# Minibinder mutations against DNA G/T mismatch repair endonuclease

Target sequence: MTDVFTPEKRSWVMSRIRSKGTGIDIKMKEILTHTGIKFEMYPQIPGNPDFASRRLGITVFCDGDFWHGYDYRRGKIPKKQFWRNKIECNMERDLYVSGMLRSNGWSVLRFWEHDIDGNPDKCSGKIQRKIRERSARRGSKQSGRGSGRRAARHDSR

Starting binder sequence: MKELVKEMLKRKLTNEEATMVLFEYFKREYAKYAKENGKPLTRRQLSAYVREKVLKDFKGTPFDAEETIEDIMYFMKIAGKGAKDNN

Here is the predicted structure of the unmutated complex.
Amino acid sequence: MTDVFTPEKRSWVMSRIRSKGTGIDIKMKEILTHTGIKFEMYPQIPGNPDFASRRLGITVFCDGDFWHGYDYRRGKIPKKQFWRNKIECNMERDLYVSGMLRSNGWSVLRFWEHDIDGNPDKCSGKIQRKIRERSARRGSKQSGRGSGRRAARHDSR
Amino acid sequence: MKELVKEMLKRKLTNEEATMVLFEYFKREYAKYAKENGKPLTRRQLSAYVREKVLKDFKGTPFDAEETIEDIMYFMKIAGKGAKDNN
Repeated sequence: MTDVFTPEKRSWVMSRIRSKGTGIDIKMKEILTHTGIKFEMYPQIPGNPDFASRRLGITVFCDGDFWHGYDYRRGKIPKKQFWRNKIECNMERDLYVSGMLRSNGWSVLRFWEHDIDGNPDKCSGKIQRKIRERSARRGSKQSGRGSGRRAARHDSR
Repeated sequence: MKELVKEMLKRKLTNEEATMVLFEYFKREYAKYAKENGKPLTRRQLSAYVREKVLKDFKGTPFDAEETIEDIMYFMKIAGKGAKDNN
């Protein structure tokens, strides 16, 4: 049984399954817009994150509950092996992609569909914390002083 | 949906590939209905809608409409889509 996916067919199918411009991607765009930080939607970055800030090194993934294994891990397992294999493959790829991006210096934030839909403040909180963390690293670099390991400071608090 | 089916035929999708594409399409339609009407389709309404659209738009194609309908309704059930029919 031959896989009839050409590169063009695979790309088209994946774009429909990821549903670019879907409700959760649009909702996440709104959440990210309120941060005041510029996030690129659908950037050309290995692993195909849904959003990224190149300035802060943050990637964001909006994971569908069904295909990325949320339901699967909770015992809602499709009867046909073809569908089980698809979900398991996605779960494996998600781990690989997150690891690869992190090893290349990116922070990786992944949000489940149900959290984006029902818990947007939770998502926003996690994003804001990551933004502060990455902004502090840039500030720390700027104030890194280039001095030796230890500063003999006598009077500053 | 007719245009989406034409694209799937043009690209020679298997029935499984078409089913995955249409599952996403119907999730979108489900959400759209809920937004427009202030309440989601019930389980029975969703089943009737999916069946109607698939049977109509797969007519004359090599896609297996009954298998696709069955899979999509199962996926929708797993995803918690379809309000209870009582009321």

Every structure and binding outcome described here was computed, not measured.

## 1. Glu24Asp + Phe75Arg

In the starting baseline, binder Glu24 lay against target Ile17, and binder Phe75 against the target's aromatic cluster of Phe66, Trp67 and Trp83. The mutations were predicted to weaken binding greatly and were dropped. No reliable pose emerged, possibly because a charge was poorly tolerated among those rings.

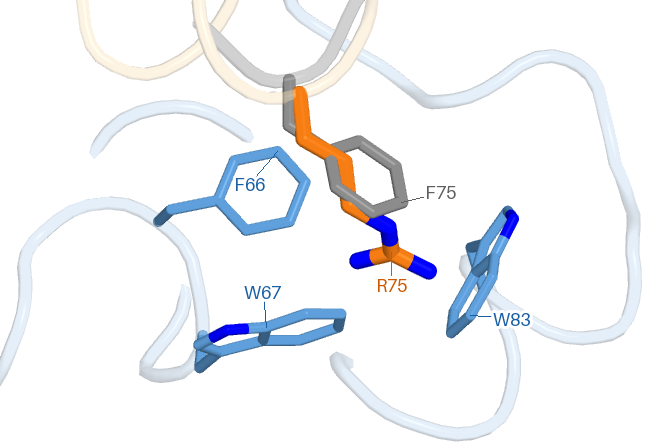
Phe75Arg overlaid on the baseline pose, with the old side chain gray, the new one orange, and target Phe66, Trp67 and Trp83 blue. In every panel, a dashed line is a polar contact in that particular model; a bond that most other predictions lack is treated as absent in the text.

## 2. Thr19Ile + Phe75Met

Binder Thr19, in helix 2, touched target Trp83, while binder Phe75 met the aromatic cluster from helix 4. Computed binding went up, making this the baseline. Both replacements kept their partners, and binder Ile78 gained target Pro78. Isoleucine may have suited tryptophan better than polar threonine did, although neither mutation was tested alone.

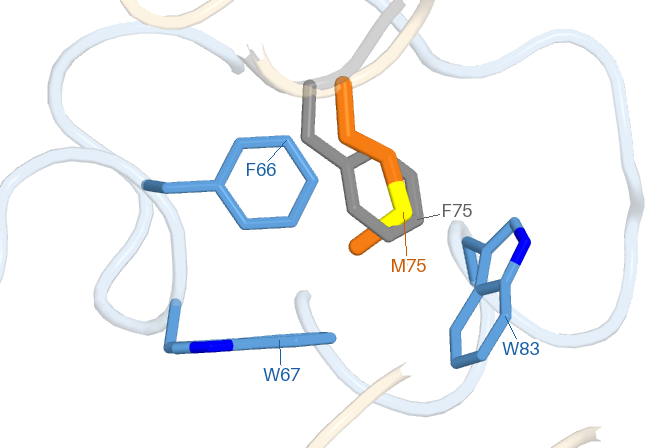
Phe75Met beside target Phe66, Trp67 and Trp83.

## 3. Glu16Gly + Glu24Asp

Binder Glu16 rested on target Phe82; binder Glu24 touched target Ile17 and hydrogen-bonded to Trp67. The pair was predicted to be deleterious and was discarded. Glycine only grazed the target, and aspartate kept Ile17 but lost the hydrogen bond. Shorter reach, or glycine's loosening of helix 2, could explain the decline.

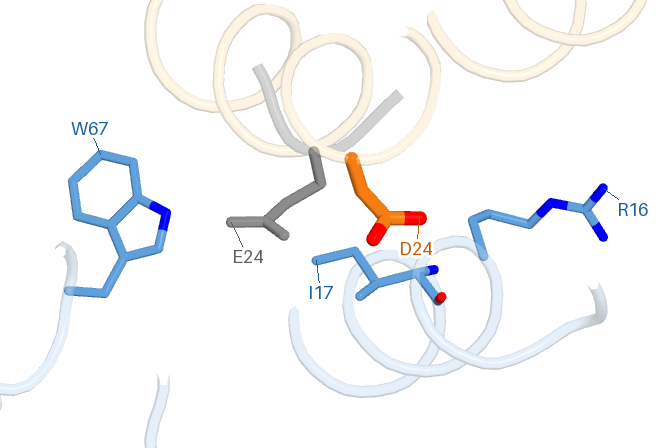
Glu24Asp with target Arg16, Ile17 and Trp67.

## 4. Thr14Tyr + Phe23Tyr

The binder's loop residue Thr14 had no steady partner, whereas its Phe23 sat against target Phe66 and Trp67. Computed binding went down sharply, so the baseline stood. The variant could not be placed confidently. Burying a hydroxyl at position 23 may have been costly, as may the added bulk in the loop.

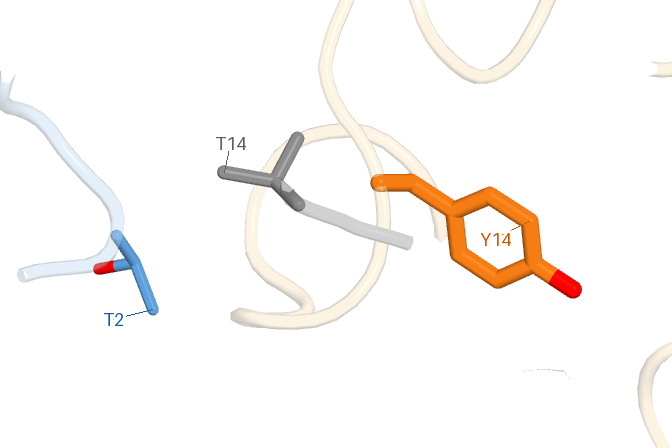
Thr14Tyr overlaid on the baseline pose, with target Thr2.

## 5. Ala65Pro + Tyr74Asp + Ala79Ser

In binder helix 4, Ala65 made no lasting contact and Ala79 brushed target Asp71. Binder Tyr74 hydrogen-bonded to the target's Ile77 backbone and touched its Pro78 and Lys79. The trio was predicted to strengthen binding and was carried forward.

In a shifted pose, Asp74 lay against target Lys79 and hydrogen-bonded to its backbone, while Pro65 and Ser79 made little or no contact. Binder Asp71 gained a hydrogen bond to target Trp83, and helix 1 lost contacts with target Trp12. An acid plausibly suited the target's lysine-rich loop, though its contribution was not isolated.

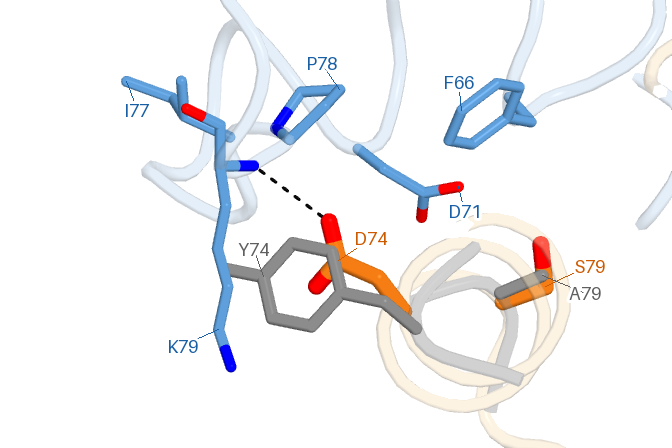
Tyr74Asp + Ala79Ser with target Phe66, Asp71, Ile77, Pro78 and Lys79.

## 6. Arg28Thr + Met75His

Binder Arg28 hydrogen-bonded to the target backbone at Lys20 and Gly21, and binder Met75 contacted the aromatic cluster. Predicted to be strongly deleterious, the mutations were left behind. There was no dependable pose to inspect, but polar histidine may have been a poor partner for the cluster.

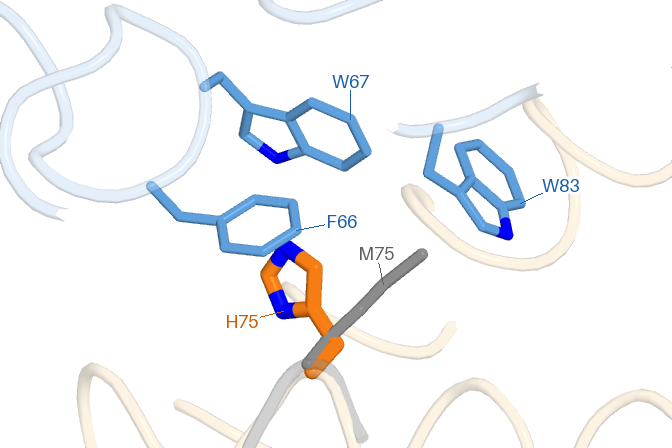
Met75His overlaid on the baseline pose, with target Phe66, Trp67 and Trp83.

## 7. Met20Trp + Glu24Leu

Binder Met20 nestled against target Trp67, Trp83 and Lys86, and binder Glu24 hydrogen-bonded to the same Trp67. Computed binding went far down, and the baseline was retained. Tryptophan kept methionine's partners, leucine traded the hydrogen bond for contact with target Ile17, and the binder moved. The large ring may have forced a poorer fit, even though helix 1 regained target Trp12.

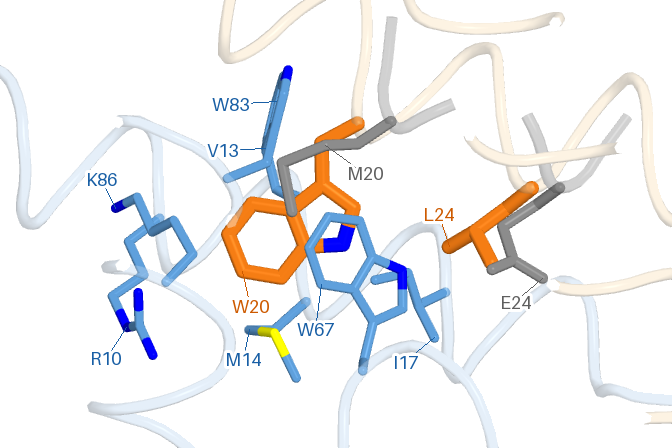
Met20Trp + Glu24Leu with target residues including Ile17, Trp67, Trp83 and Lys86.

## 8. Ile19Tyr + Lys27Ala

Binder Ile19 touched target Trp83, and binder Lys27 formed a salt bridge with target Glu113. These mutations were predicted to weaken binding severely and were not kept. The pose became uncertain. Alanine could not supply the charge pair, and tyrosine may have crowded Trp83.

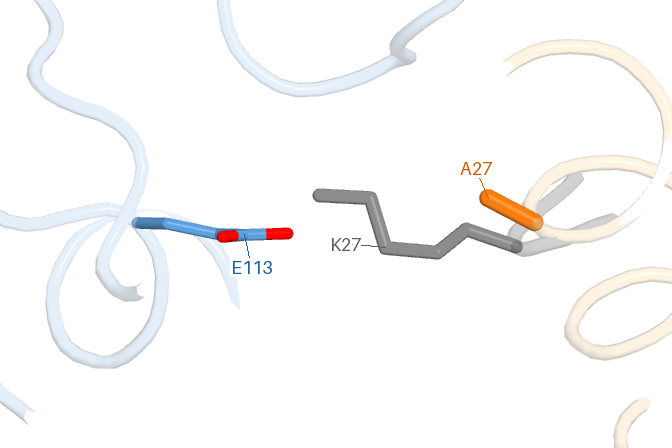
Lys27Ala overlaid on the baseline pose, with target Glu113.

## 9. Glu16Val + Ile78Phe

Binder Glu16 lay on target Phe82 and Trp83, while binder Ile78 contacted target Phe66, Asp71, Lys76, Ile77 and Pro78. Computed binding went down steeply, leaving the baseline unchanged. Valine held both its contacts, but phenylalanine lost target Asp71 and Pro78 as the pose changed. A flat ring perhaps fitted this site less well than a compact, branched chain.

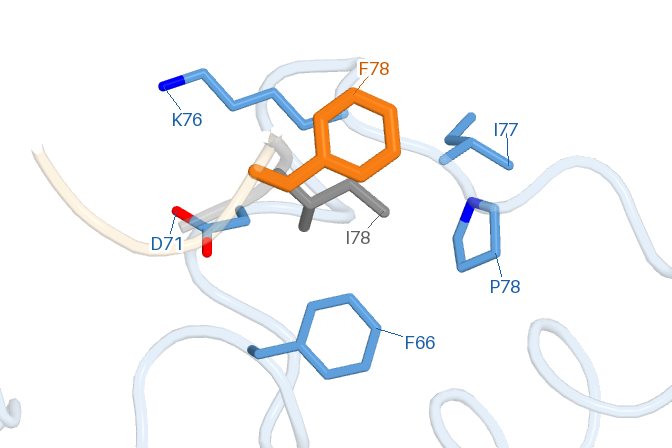
Ile78Phe among target Phe66, Asp71, Lys76, Ile77 and Pro78.

## 10. Leu4Lys + Glu17Asp

Neither Leu4 in binder helix 1 nor Glu17 in helix 2 touched the target consistently. The pair was predicted to be highly deleterious and was rejected. No trustworthy pose was found, and the baseline's contacts did not explain the loss.

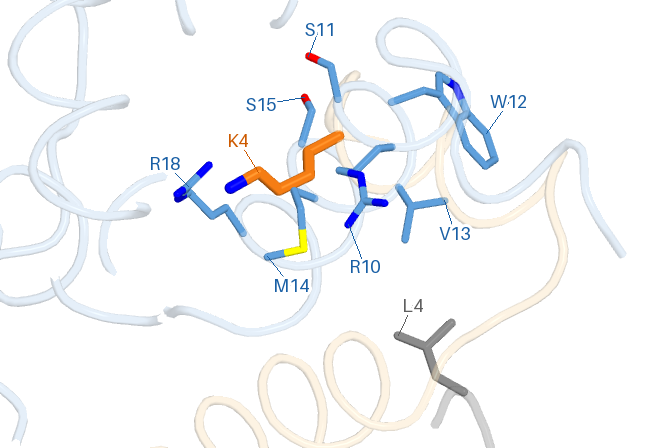
Leu4Lys overlaid on the baseline pose, with target residues including Trp12 and Val13.

## 11. Met20Phe + Phe23Leu

Binder Met20 met target Trp67, Trp83 and Lys86; one turn along, binder Phe23 met target Phe66 and Trp67. The change was predicted to weaken binding substantially and was set aside. The binder shifted, with Phe20 retaining only Trp67 and Leu23 keeping both partners. As in trial 7, a rigid ring may have been a poor substitute for flexible methionine.

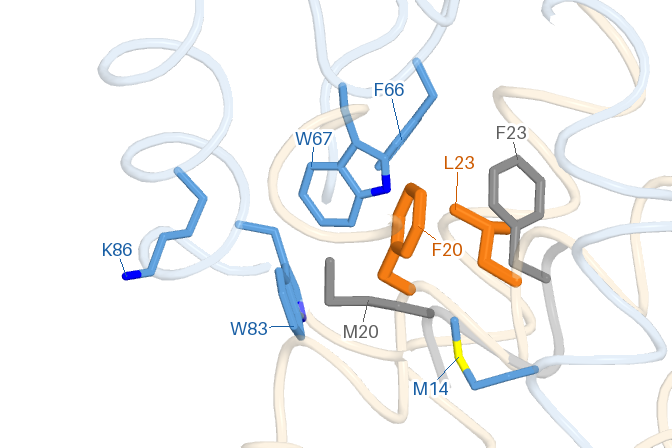
Met20Phe + Phe23Leu with target Met14, Phe66, Trp67, Trp83 and Lys86.

## 12. Met1Leu + Ile78Glu

Binder Met1 had no stable contact, while binder Ile78 spanned target Phe66, Asp71 and Lys76 through Pro78. Computed binding went down, and the baseline stayed. Leu1 remained unengaged. In an altered pose, Glu78 hydrogen-bonded to the target's Ile77 backbone but lost its Phe66, Asp71 and Pro78. Reduced nonpolar contact and repulsion from that aspartate were plausible causes.

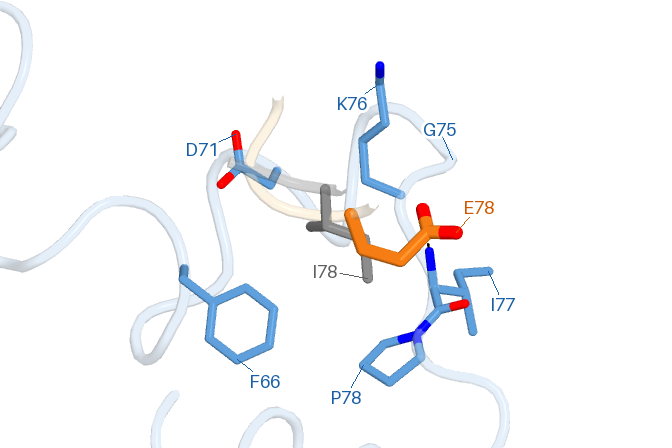
Ile78Glu with target Phe66, Asp71 and Gly75 through Pro78.

## 13. Arg28Gln + Lys81Tyr

Binder Arg28 hydrogen-bonded to the backbone of target Lys20 and Gly21, and the binder's loop residue Lys81 lacked a regular partner. The pair was predicted to be beneficial and entered the baseline. Gln28 only skimmed target Lys20 and Thr22, as Tyr81 did target Glu113. The pose shifted, and binder Asp71 settled against target Trp83. These contacts gave no clear reason for the gain.

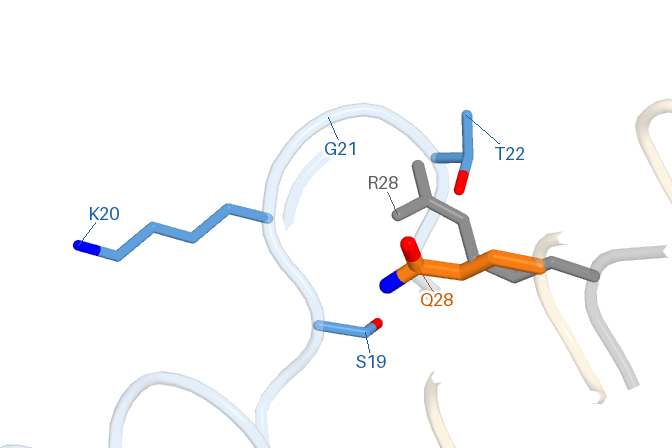
Arg28Gln with target Ser19, Lys20, Gly21 and Thr22.

## 14. Leu4His + Phe23Asn + Ile78Thr

Binder Leu4 touched target Trp12, binder Phe23 touched target Phe66 and Trp67, and binder Ile78 held its site between target Phe66 and Pro78. Computed binding went down heavily, so none was adopted. His4 disengaged, Asn23 made just a hydrogen bond to Trp67, and Thr78 lost target Asp71 and Pro78. Together, the polar replacements probably gave up too much hydrophobic contact.

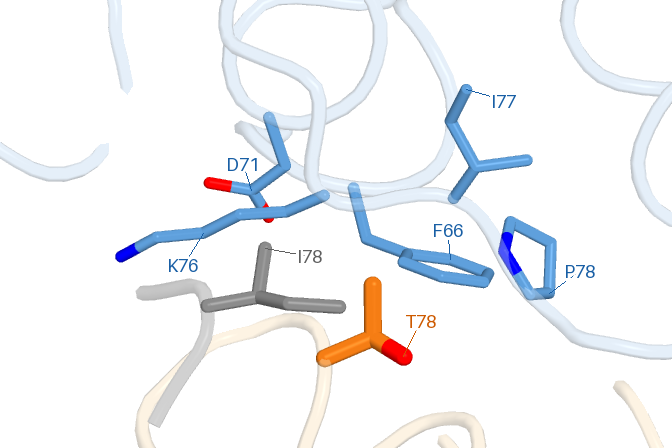
Ile78Thr with target Phe66, Asp71, Lys76, Ile77 and Pro78.

## 15. Leu13Glu + Lys27Tyr

Leu13, in a binder loop, leaned on target Val13, and binder Lys27 paired with target Glu113. The mutations were predicted to be very deleterious and went no further. With the binder repositioned, Glu13 had no steady contact, while Tyr27 touched and hydrogen-bonded to Glu113. Losing the nonpolar contact, the salt bridge or both may have been responsible.

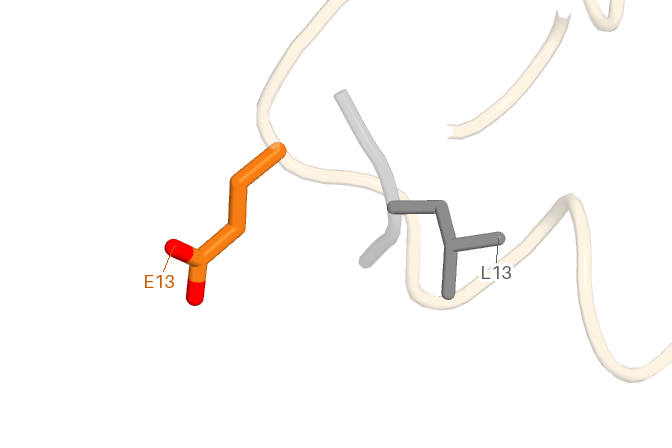
Leu13Glu, with the baseline binder overlaid on the variant's pose.

## 16. Lys12Gly + Met75Phe

The binder's loop residue Lys12 made no persistent contact, and its Met75 sat against the aromatic cluster. The pair was predicted to be roughly neutral, and the baseline was kept. Gly12 stayed free and Phe75 touched the same rings. Either hydrophobic residue seemed acceptable there, hinting that Thr19Ile mattered more in trial 2.

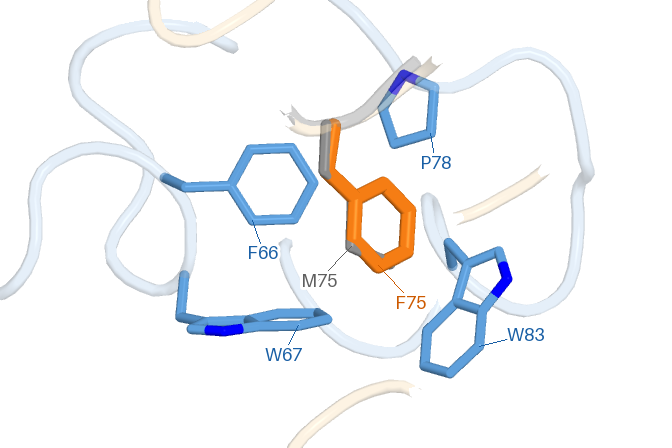
Met75Phe with target Phe66, Trp67, Pro78 and Trp83.

## 17. Glu24Asp + Asp71His + Ser79Phe

Binder Asp71 formed a salt bridge with target Lys80 and both touched and hydrogen-bonded to target Trp83. Binder Glu24 grazed target Arg16 and Ser19, and binder Ser79 grazed target Phe66 and Asp71. The trio was predicted to weaken binding greatly and was dropped. No convincing pose resulted. Removing the acid at binder position 71 was one possible cause, but Glu24Asp had also accompanied two earlier declines.

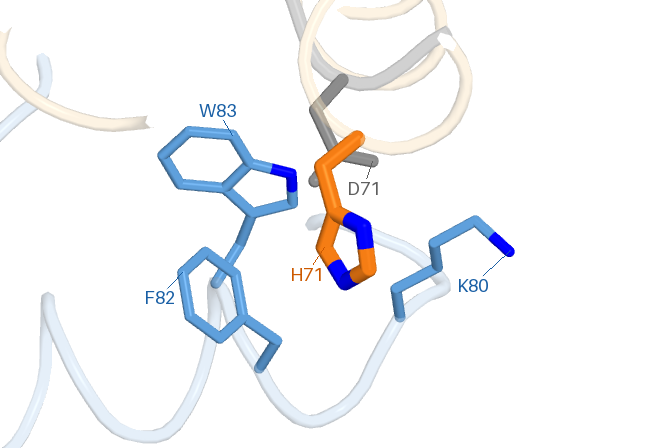
Binder Asp71His overlaid on the baseline pose, with target Lys80, Phe82 and Trp83.

## Final design

The best design came from trial 13 and was predicted to bind far more strongly than the start, with a confidently modelled interface. It carried Thr19Ile + Arg28Gln + Ala65Pro + Tyr74Asp + Phe75Met + Ala79Ser + Lys81Tyr.

Final binder sequence: MKELVKEMLKRKLTNEEAIMVLFEYFKQEYAKYAKENGKPLTRRQLSAYVREKVLKDFKGTPFDPEETIEDIMDMMKISGYGAKDNN

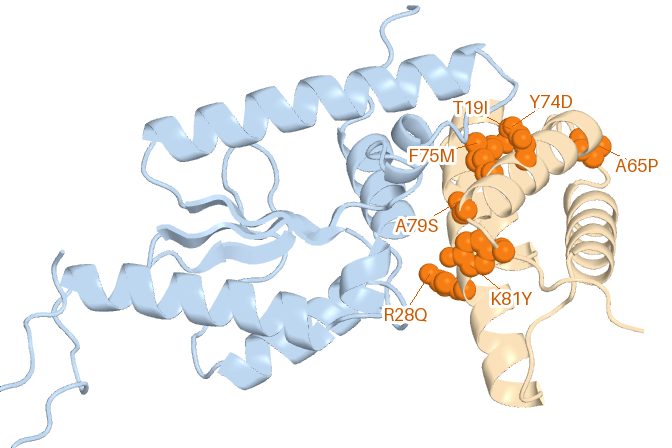
The final complex, with the target pale blue, the binder pale orange and the mutated side chains as orange spheres.

## What the predictions favored

The predictions favored a hydrophobic binder face against target Phe66, Trp67 and Trp83: isoleucine at 19, flexible methionine at 20, phenylalanine at 23, methionine or phenylalanine at 75, and branched isoleucine at 78. Binder helix 1, Leu13 and Val21 covered a second patch around target Trp12 and Val13.

Around that core, they favored complementary polar groups: binder Lys27 opposite target Glu113, binder Glu67 and Asp71 opposite target Lys80, and binder Asp74 at the backbone of target Lys79.

They argued against polar or charged residues at binder positions 23, 75 and 78, aromatic rings at 19, 20 and 78, shortening Glu24, and removing the charges at 27 and 71. Because mutations always came in groups, each single-position preference remained an inference.